The target is a cupin type-1 domain-containing protein from Paracoccus, possibly a single domain of it.

Target sequence: MSAPLLYSNVTPMRGEAAAQWFITTFAVNGWSGAWRGPIDEAPHYHLNSHKVLGIFEGEADLQFGGPGGQVLRVRAGDVVVIAAGLAHAMIAASDPFEAIGATPGGLRPDLHYGGGAPAPAPLRPRADPVLGPGRGFVA

The binder is a nanobody, starting from: QVQLQESGGGLVQPGGSLRLSCAASGTIDRMDYAGWYRQAPGKERELVASINSNGFAEYAESVEGRFTISRDNVKNTLYLQMNSLKPEDTAMYYCRDVATNSWGQGTQVTVSS

Here is the predicted structure of the unmutated complex.
């Protein structure tokens, strides 16, 4: 299980402009199928795909690796990359809180509840969703 | 180690211009994703301009149209051209390379009559 990769405060855009920035930036780097939505408050993970989240409104505490795991504060302008199999949960959030999600190749992520599990063969991205080829998640 | 060194700050009157530079050295071959941040006393550090790996720039609303970020990957140097400066632009300005999460020591910009 990898720790999540956090890129804090990497865009000055806010609100809807930030959401569009995330959609475009992630897609240029091969992370597509973008959606908007809440982050599940129960610990959950995806086995078939990695996931990127771009926060465009508000702030939240995200817990990784199940109960007792690392907690990261995220806020508008932040990007979080979550490896397949890594459990995550939104344990506190501002009202409002909004994020863009995307996946390598636009894969629809499967949903599993629990503390995580080894992912057998997730699609390997060709580029980091923010930094591009050869950096960050794909370094 | 990565070292980022800012220069070009100073005291300027409202309406004036400054050009900030940030030279990168050490164990860094290029700044793929980089930005200028600023922090006024008692305020949170804010991102004012960034430039991504494809060369696209983004700006905070407060500086849009007045600041221009640019990058020279051969010289490993990041620039911020600041025009039409206002007293509210007064802050310590920092450059950052996102890939290494490296920061410079900052350069002070003071805009006052």
């Amino acid at each position: 299980m990898s720790a999540p990769l956090l890129y804090s405060n990497v865009t000055p855009m806010r609100g809807e402009a930030a959401a569009q920035w995330f959609i475009t930036t992630f897609a240029v780097n091969g992370w597509s199928g973008a959606w908007r939505g809440p982050i599940d408050e129960a610990p959950h993970y995806h086995l078939n795909s990695h996931k990127v989240l771009g926060i465009f409104e508000g702030e939240a505490d995200l817990q990784f690796g199940g109960p007792g795991g690392q907690v990261l504060r995220v806020r508008a302008g932040d990007v979080v990359v979550i490896a397949a199999g890594l459990a995550h949960a939104m344990i506190a959030a501002s009202d409002p809180f909004e994020a863009i999600g995307a996946t390598p190749g636009g894969l629809r992520p499967d949903l599993h509840y629990g503390g995580g599990a080894p992912a057998p063969a997730p699609l390997r991205p060709r580029a980091d969703p923010v930094l591009g080829p050869g950096r960050g998640f794909v370094a | 180690q990565v070292q980022l060194q800012e220069s070009g700050g100073g005291l300027v009157q409202p309406g004036g211009s400054l050009r900030l530079s940030c030279a990168a050295s050490g164990t860094i071959d290029r700044m793929d994703y980089a930005g200028w941040y600023r922090q006024a006393p008692g305020k949170e550090r804010e991102l004012v301009a960034s430039i991504n790996s494809n060369g696209f720039a983004e700006y905070a609303e407060s500086v849009e149209g007045r600041f221009t970020i640019s990058r020279d990957n051969v010289k490993n140097t990041l620039y911020l051209q600041m025009n039409s400066l206002k007293p509210e632009d007064t802050a310590m300005y920092y450059c950052r390379d996102v890939a290494t999460n490296s920061w410079g020591q900052g350069t002070q910009v003071t805009v006052s009559s």

The site brings together the target's loop around Val10, a helix carrying Trp21, and a second loop bearing Val130, Leu131 and Arg135. It offers hydrophobic side chains, exposed backbone and a positive charge.

All structures and outcomes here are computed predictions, not laboratory measurements. Numbering runs sequentially along each chain rather than following an antibody scheme. Each round edits the working design, meaning the best binder so far, and is judged against it.

## Round 1: Tyr33Leu

The binder's Tyr33, in CDR1, hydrogen-bonds to the backbone of target Val10 and rests against Val10, Trp21, Val130 and Leu131. Does Tyr33Leu strengthen or weaken the binder's hold on the target?

Neither: predicted binding is about equal, and tyrosine stays. Leucine only grazes the patch, suggesting that tyrosine's hydrogen bond is dispensable.

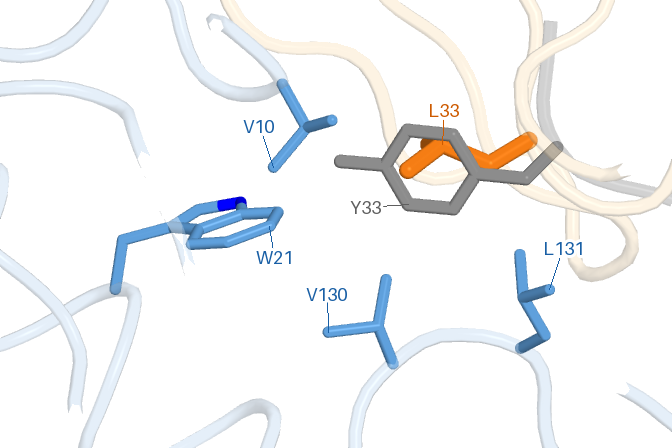
Tyr33Leu, with the old side chain gray, the new one orange, and target Val10, Trp21, Val130 and Leu131 blue. These views use one predicted model apiece and draw its polar contacts as dashes; a bond that most other predictions lack is treated as absent in the text.

## Round 2: Tyr33Trp

Does Tyr33Trp, in the same hydrophobic patch, compromise recognition?

Yes, predicted recognition suffers badly. No reliable pose emerges, perhaps because the double ring is too large to fit.

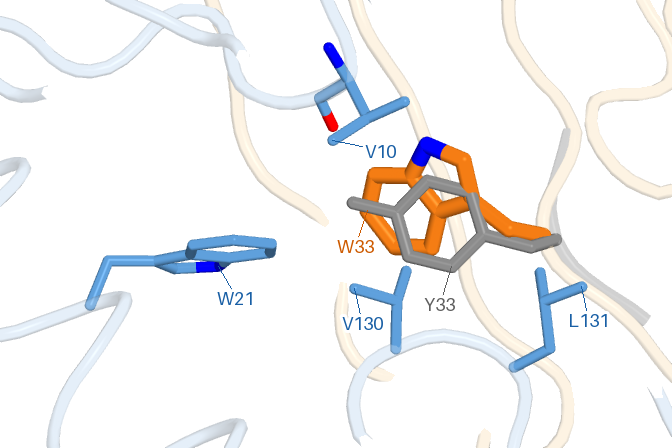
Tyr33Trp laid onto the earlier pose, with target Val10, Trp21, Val130 and Leu131.

## Round 3: Tyr33Lys/Ser50Phe/Ser53Tyr/Tyr59Trp

In the binder's CDR2, Ser50 and Tyr59 brush the target's Val10 loop, while Ser53 brushes its Leu131. How does Tyr33Lys/Ser50Phe/Ser53Tyr/Tyr59Trp affect binding?

Predicted binding is greatly impaired, with no dependable pose. Charge in the hydrophobic patch or added bulk could be responsible.

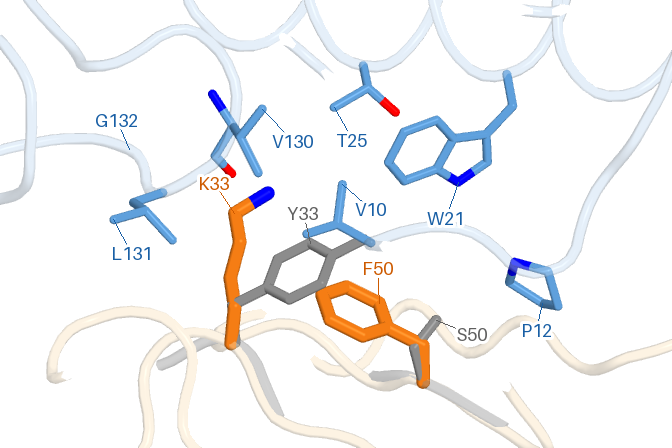
Tyr33Lys/Ser50Phe laid onto the earlier pose, near target Val10, Pro12, Trp21 and Leu131.

## Round 4: Asp32Val

Asp32, in CDR1, forms a salt bridge with target Arg135. Is Asp32Val beneficial?

Yes, predicted binding improves, and the edit joins the working design. Valine lies against Arg135 instead. Exposed salt bridges often earn little because water competes for both charges, so a compact nonpolar contact may be worth more.

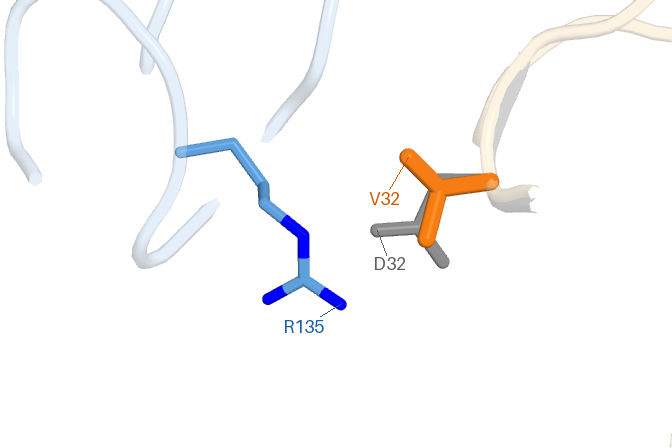
Asp32Val beside target Arg135.

## Round 5: Arg30Lys/Tyr33Asn/Ser53Val/Asn54Thr

Arg30, in CDR1, sits near the like charge of target Arg135. Binder Ser53 now bonds to target Val130's backbone, and Asn54 skims the helix. Is binding better or worse with Arg30Lys/Tyr33Asn/Ser53Val/Asn54Thr?

Far worse in the prediction, which cannot place the binder confidently. A polar asparagine in Tyr33's hydrophobic patch is one possible cause.

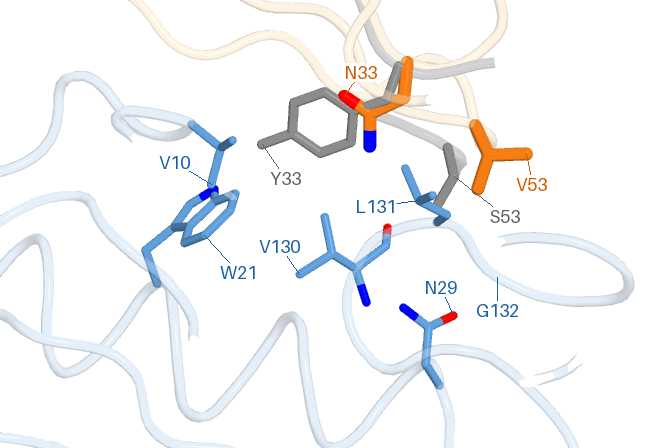
Tyr33Asn/Ser53Val laid onto the earlier pose, near target Val10, Trp21, Val130 and Leu131.

## Round 6: Arg30Gly/Tyr33Phe/Ser53Met/Arg96His

Three of those positions change again, along with CDR3's Arg96, which bonds to target Ser8's backbone. Does Arg30Gly/Tyr33Phe/Ser53Met/Arg96His compromise recognition?

Yes, severely, according to the prediction. Shorter histidine may not reach that backbone, but without a trustworthy pose the cause stays open.

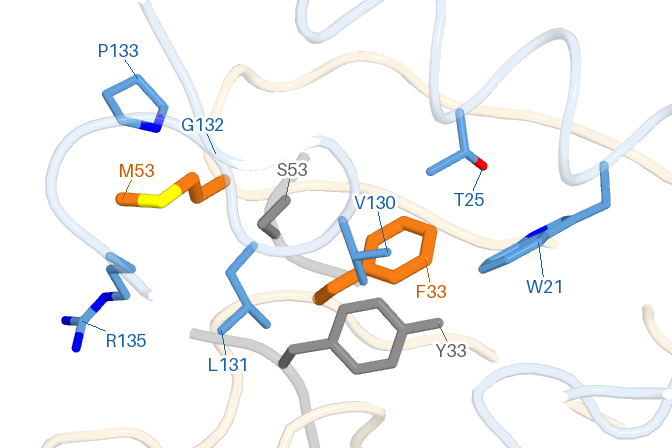
Tyr33Phe/Ser53Met with target Trp21, Thr25, Val130 and Leu131.

## Round 7: Ser50Thr

The binder's Ser50 lightly touches target Val10 and Pro12. What does Ser50Thr do to binding?

It sharply impairs predicted binding. Threonine makes the same faint contacts, so they do not explain why one methyl group costs so much.

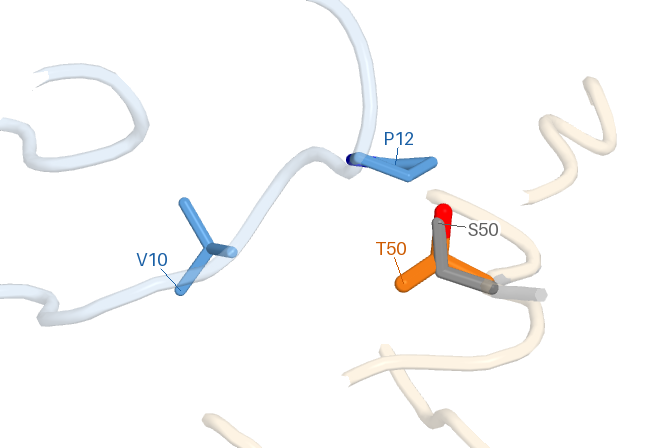
Ser50Thr beside target Val10 and Pro12.

## Round 8: Phe56Glu

Phe56, in CDR2, has no lasting contact with the target. Does Phe56Glu help engagement?

No, it is predicted to be highly detrimental. Glutamate finds no steady partner either, leaving the loss unexplained by contacts.

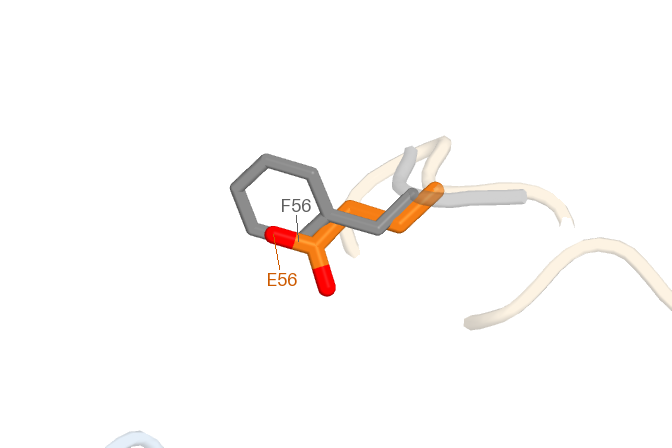
Phe56Glu, with no target residue close enough to draw.

## Round 9: Glu58Ser

Glu58, in CDR2, leans on target Pro12 and Trp21 and hydrogen-bonds to the latter. Does Glu58Ser leave binding better or worse?

Far better, by prediction, and it is carried forward. Serine bonds to target Thr11 and nestles against Pro12, Met13 and Trp21. Binder Ser50 and Arg96 gain bonds to the backbone of target Val10 and Asn9, respectively. The smaller, neutral side chain probably lets the binder settle closer to this loop.

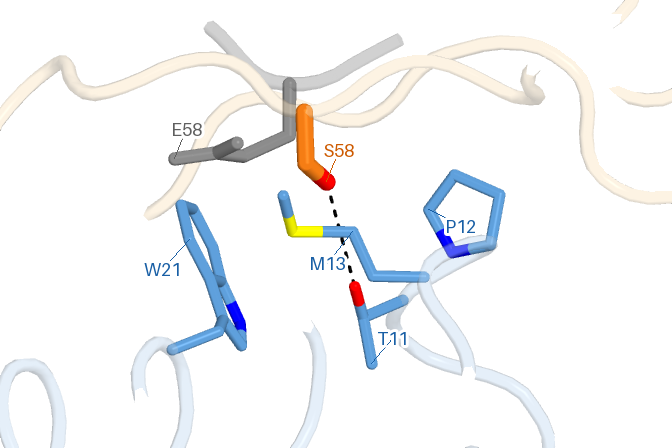
Glu58Ser with target Thr11, Pro12, Met13 and Trp21.

## Round 10: Tyr33Phe/Ser50Thr/Ser53Thr/Arg96Tyr

Binder Tyr33, Ser50, Ser53 and Arg96 all now hydrogen-bond to target backbone. Does Tyr33Phe/Ser50Thr/Ser53Thr/Arg96Tyr compromise recognition?

Yes, predicted recognition declines. Contacts appear with target Thr24 and Thr25, but the new Tyr96 has no steady partner, and framework Tyr37 loses its bond to target Asn9. A looser hold on that loop may outweigh the gains.

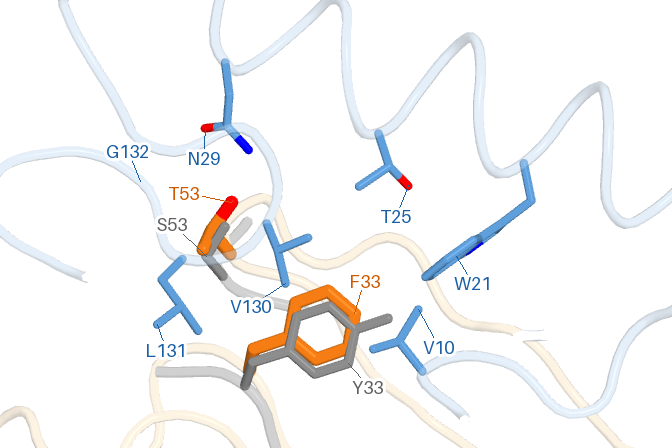
Tyr33Phe/Ser53Thr with target Val10, Trp21, Val130 and Leu131.

## Round 11: Ser53Thr

Binder Ser53 bonds to target Val130's backbone. What does Ser53Thr do alone?

Predicted binding is essentially unchanged, so serine stays. Threonine trades that bond for contact with target Leu131, while hydrogen bonds elsewhere come and go. The changes appear to cancel.

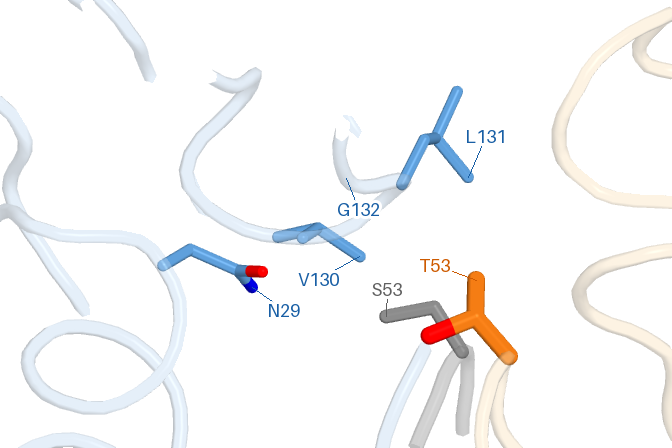
Ser53Thr with target Asn29, Val130, Leu131 and Gly132.

## Round 12: Tyr33Phe

Binder Tyr33 still bonds to target Val10's backbone. Is removing its hydroxyl through Tyr33Phe beneficial?

No, it is predicted to be inconsequential and is not kept. Phenylalanine contacts target Val10, Trp21, Val130 and Leu131, again suggesting that a nonpolar side chain of suitable size is enough.

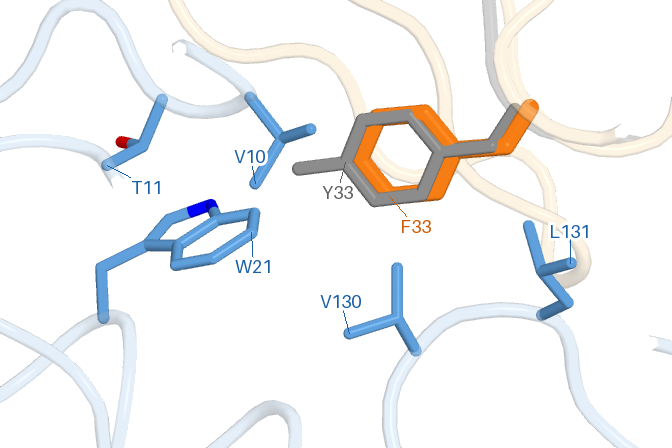
Tyr33Phe among target Val10, Trp21, Val130 and Leu131.

## Round 13: Thr100Ser

Thr100, in CDR3, makes no persistent target contact. Is binding better or worse with Thr100Ser?

Neither: modelled binding looks about equal, and threonine remains. Serine also lacks a partner, which probably explains the indifference.

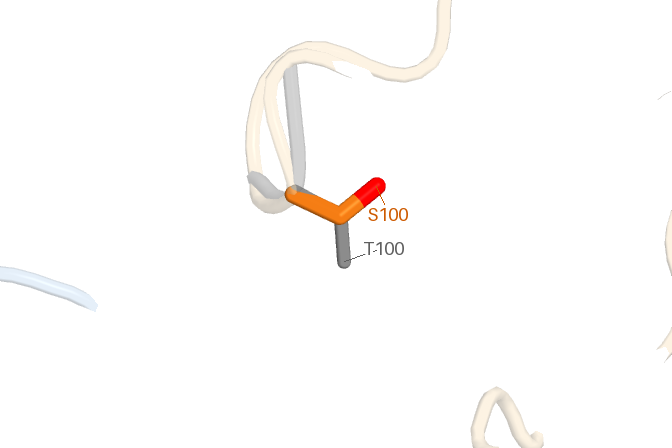
Thr100Ser, with no target residue near enough to show.

## Round 14: Ser50Phe/Ala57Asn/Tyr59Glu/Ala99Arg

Binder Ser50 bonds to target Val10, Ala57 and Tyr59 make glancing contacts, and CDR3's Ala99 meets target Leu131. Does Ser50Phe/Ala57Asn/Tyr59Glu/Ala99Arg compromise recognition?

Yes, the predicted loss is large, and no convincing pose remains. Phenylalanine may crowd the Val10 loop, or arginine may sit poorly against leucine.

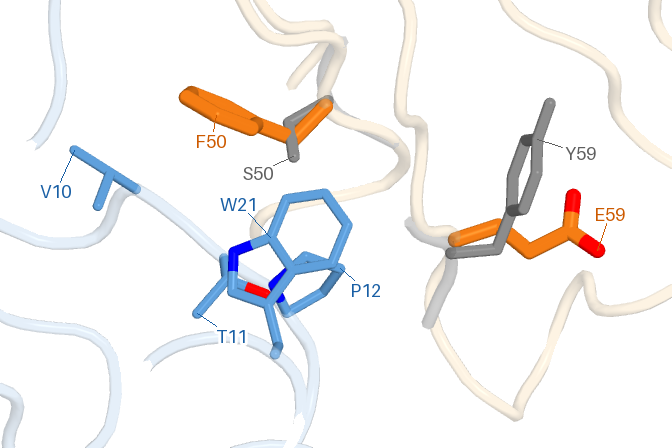
Ser50Phe/Tyr59Glu laid onto the earlier pose, with target Val10, Thr11, Pro12 and Trp21.

## Round 15: Ala57Met

Ala57, in CDR2, just reaches target Trp21. How does Ala57Met affect binding?

Computed binding hardly moves, and alanine stays. Methionine makes no stable target contact, so its extra length seems to go unused.

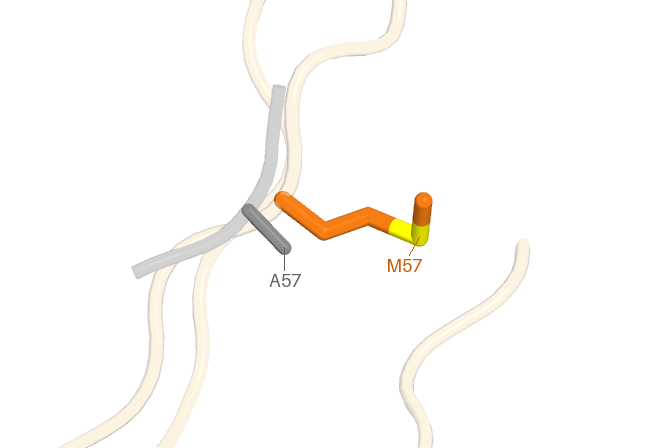
Ala57Met, with no target residue within drawing range.

## Round 16: Val32Leu

Binder Val32 now touches both Leu131 and Arg135 of the target. Does Val32Leu benefit engagement?

No, it is predicted to be detrimental. Leucine keeps only the Arg135 contact, and binder Ser50 loses its backbone bond. The shorter valine apparently fits better.

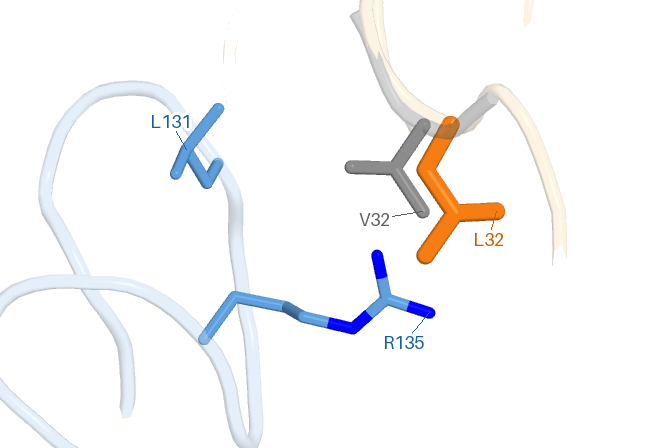
Val32Leu beside target Leu131 and Arg135.

## Round 17: Tyr33Phe/Ser53Thr/Asn54Ala/Ala57Pro

Binder Tyr33 and Ser53 bond to target backbone, while Asn54 and Ala57 only skim the helix. With Tyr33Phe/Ser53Thr/Asn54Ala/Ala57Pro, does the nanobody bind the target better or worse than the working design?

Better, in the prediction, and all four edits enter the working design. Phe33 sits in the hydrophobic patch, Thr53 bonds to target Asn29, Ala54 meets target Val28, and Pro57's backbone bonds to target Trp21. Binder Asn52 and Phe56 also engage target Thr25 and Thr24.

CDR2 seems to settle along the helix, perhaps stiffened by proline. Tyr33Phe and Ser53Thr are each predicted to be neutral alone, so the gain presumably needs the other edits or the combination.

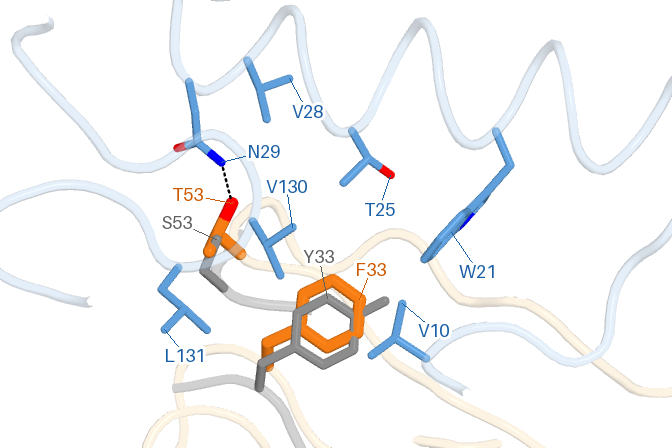
Tyr33Phe/Ser53Thr with target Val10, Trp21, Asn29, Val130 and Leu131.

## Round 18: Val32Tyr/Thr53Ser/Phe56Leu/Ser58Glu

Binder Val32 touches target Leu131 and Arg135, Thr53 and Phe56 hold the helix, and Ser58 bonds to target Thr11. Does Val32Tyr/Thr53Ser/Phe56Leu/Ser58Glu compromise recognition?

Yes, predicted recognition falls steeply. The edited positions lose their links to target Thr11, Thr24 and Asn29, and binder Asp29 loses its salt bridge to target Arg135. Undoing Glu58Ser is a likely contributor, though it is not isolated here.

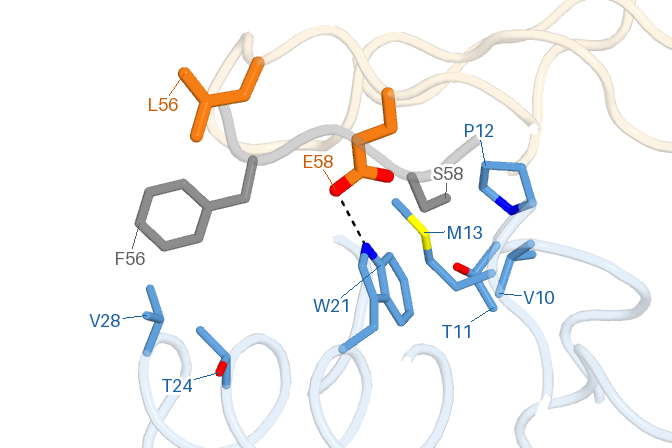
Ser58Glu/Phe56Leu with target Thr11, Pro12, Trp21 and Thr24.

## What this target wants

The best design comes from round 17 and carries Asp32Val/Tyr33Phe/Ser53Thr/Asn54Ala/Ala57Pro/Glu58Ser. It is predicted to bind far better than the start, with a confidently modelled interface.

Final sequence: QVQLQESGGGLVQPGGSLRLSCAASGTIDRMVFAGWYRQAPGKERELVASINTAGFPSYAESVEGRFTISRDNVKNTLYLQMNSLKPEDTAMYYCRDVATNSWGQGTQVTVSS

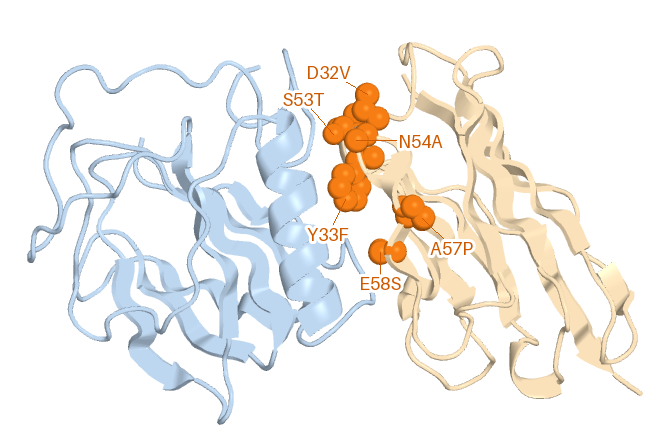
The final complex, with the target pale blue, the binder pale orange, and side chains that differ from the start as orange spheres.

The predictions favor a binder that follows the target's Ser8 to Met13 loop closely, with hydrogen bonds from binder Tyr37, Ser50, Ser58 and Arg96 and packing from Leu47. Small, polar serine is preferred at both 50 and 58.

Around the target's hydrophobic patch and Arg135, they favor compact valine at binder position 32 and phenylalanine, tyrosine or leucine at 33, supported by Val98, Ala99 and the Asp29 salt bridge. Along the helix, they favor binder Thr53, Ala54 and Pro57 as a set, with Asn52 and Phe56 retained.

The single edits they disfavor put tryptophan at 33, leucine at 32, threonine at 50 or glutamate at 56, and glutamate is also a poor choice at 58. Replacing Arg96, or putting lysine or asparagine at 33, looks risky too, although that evidence comes only from combined edits.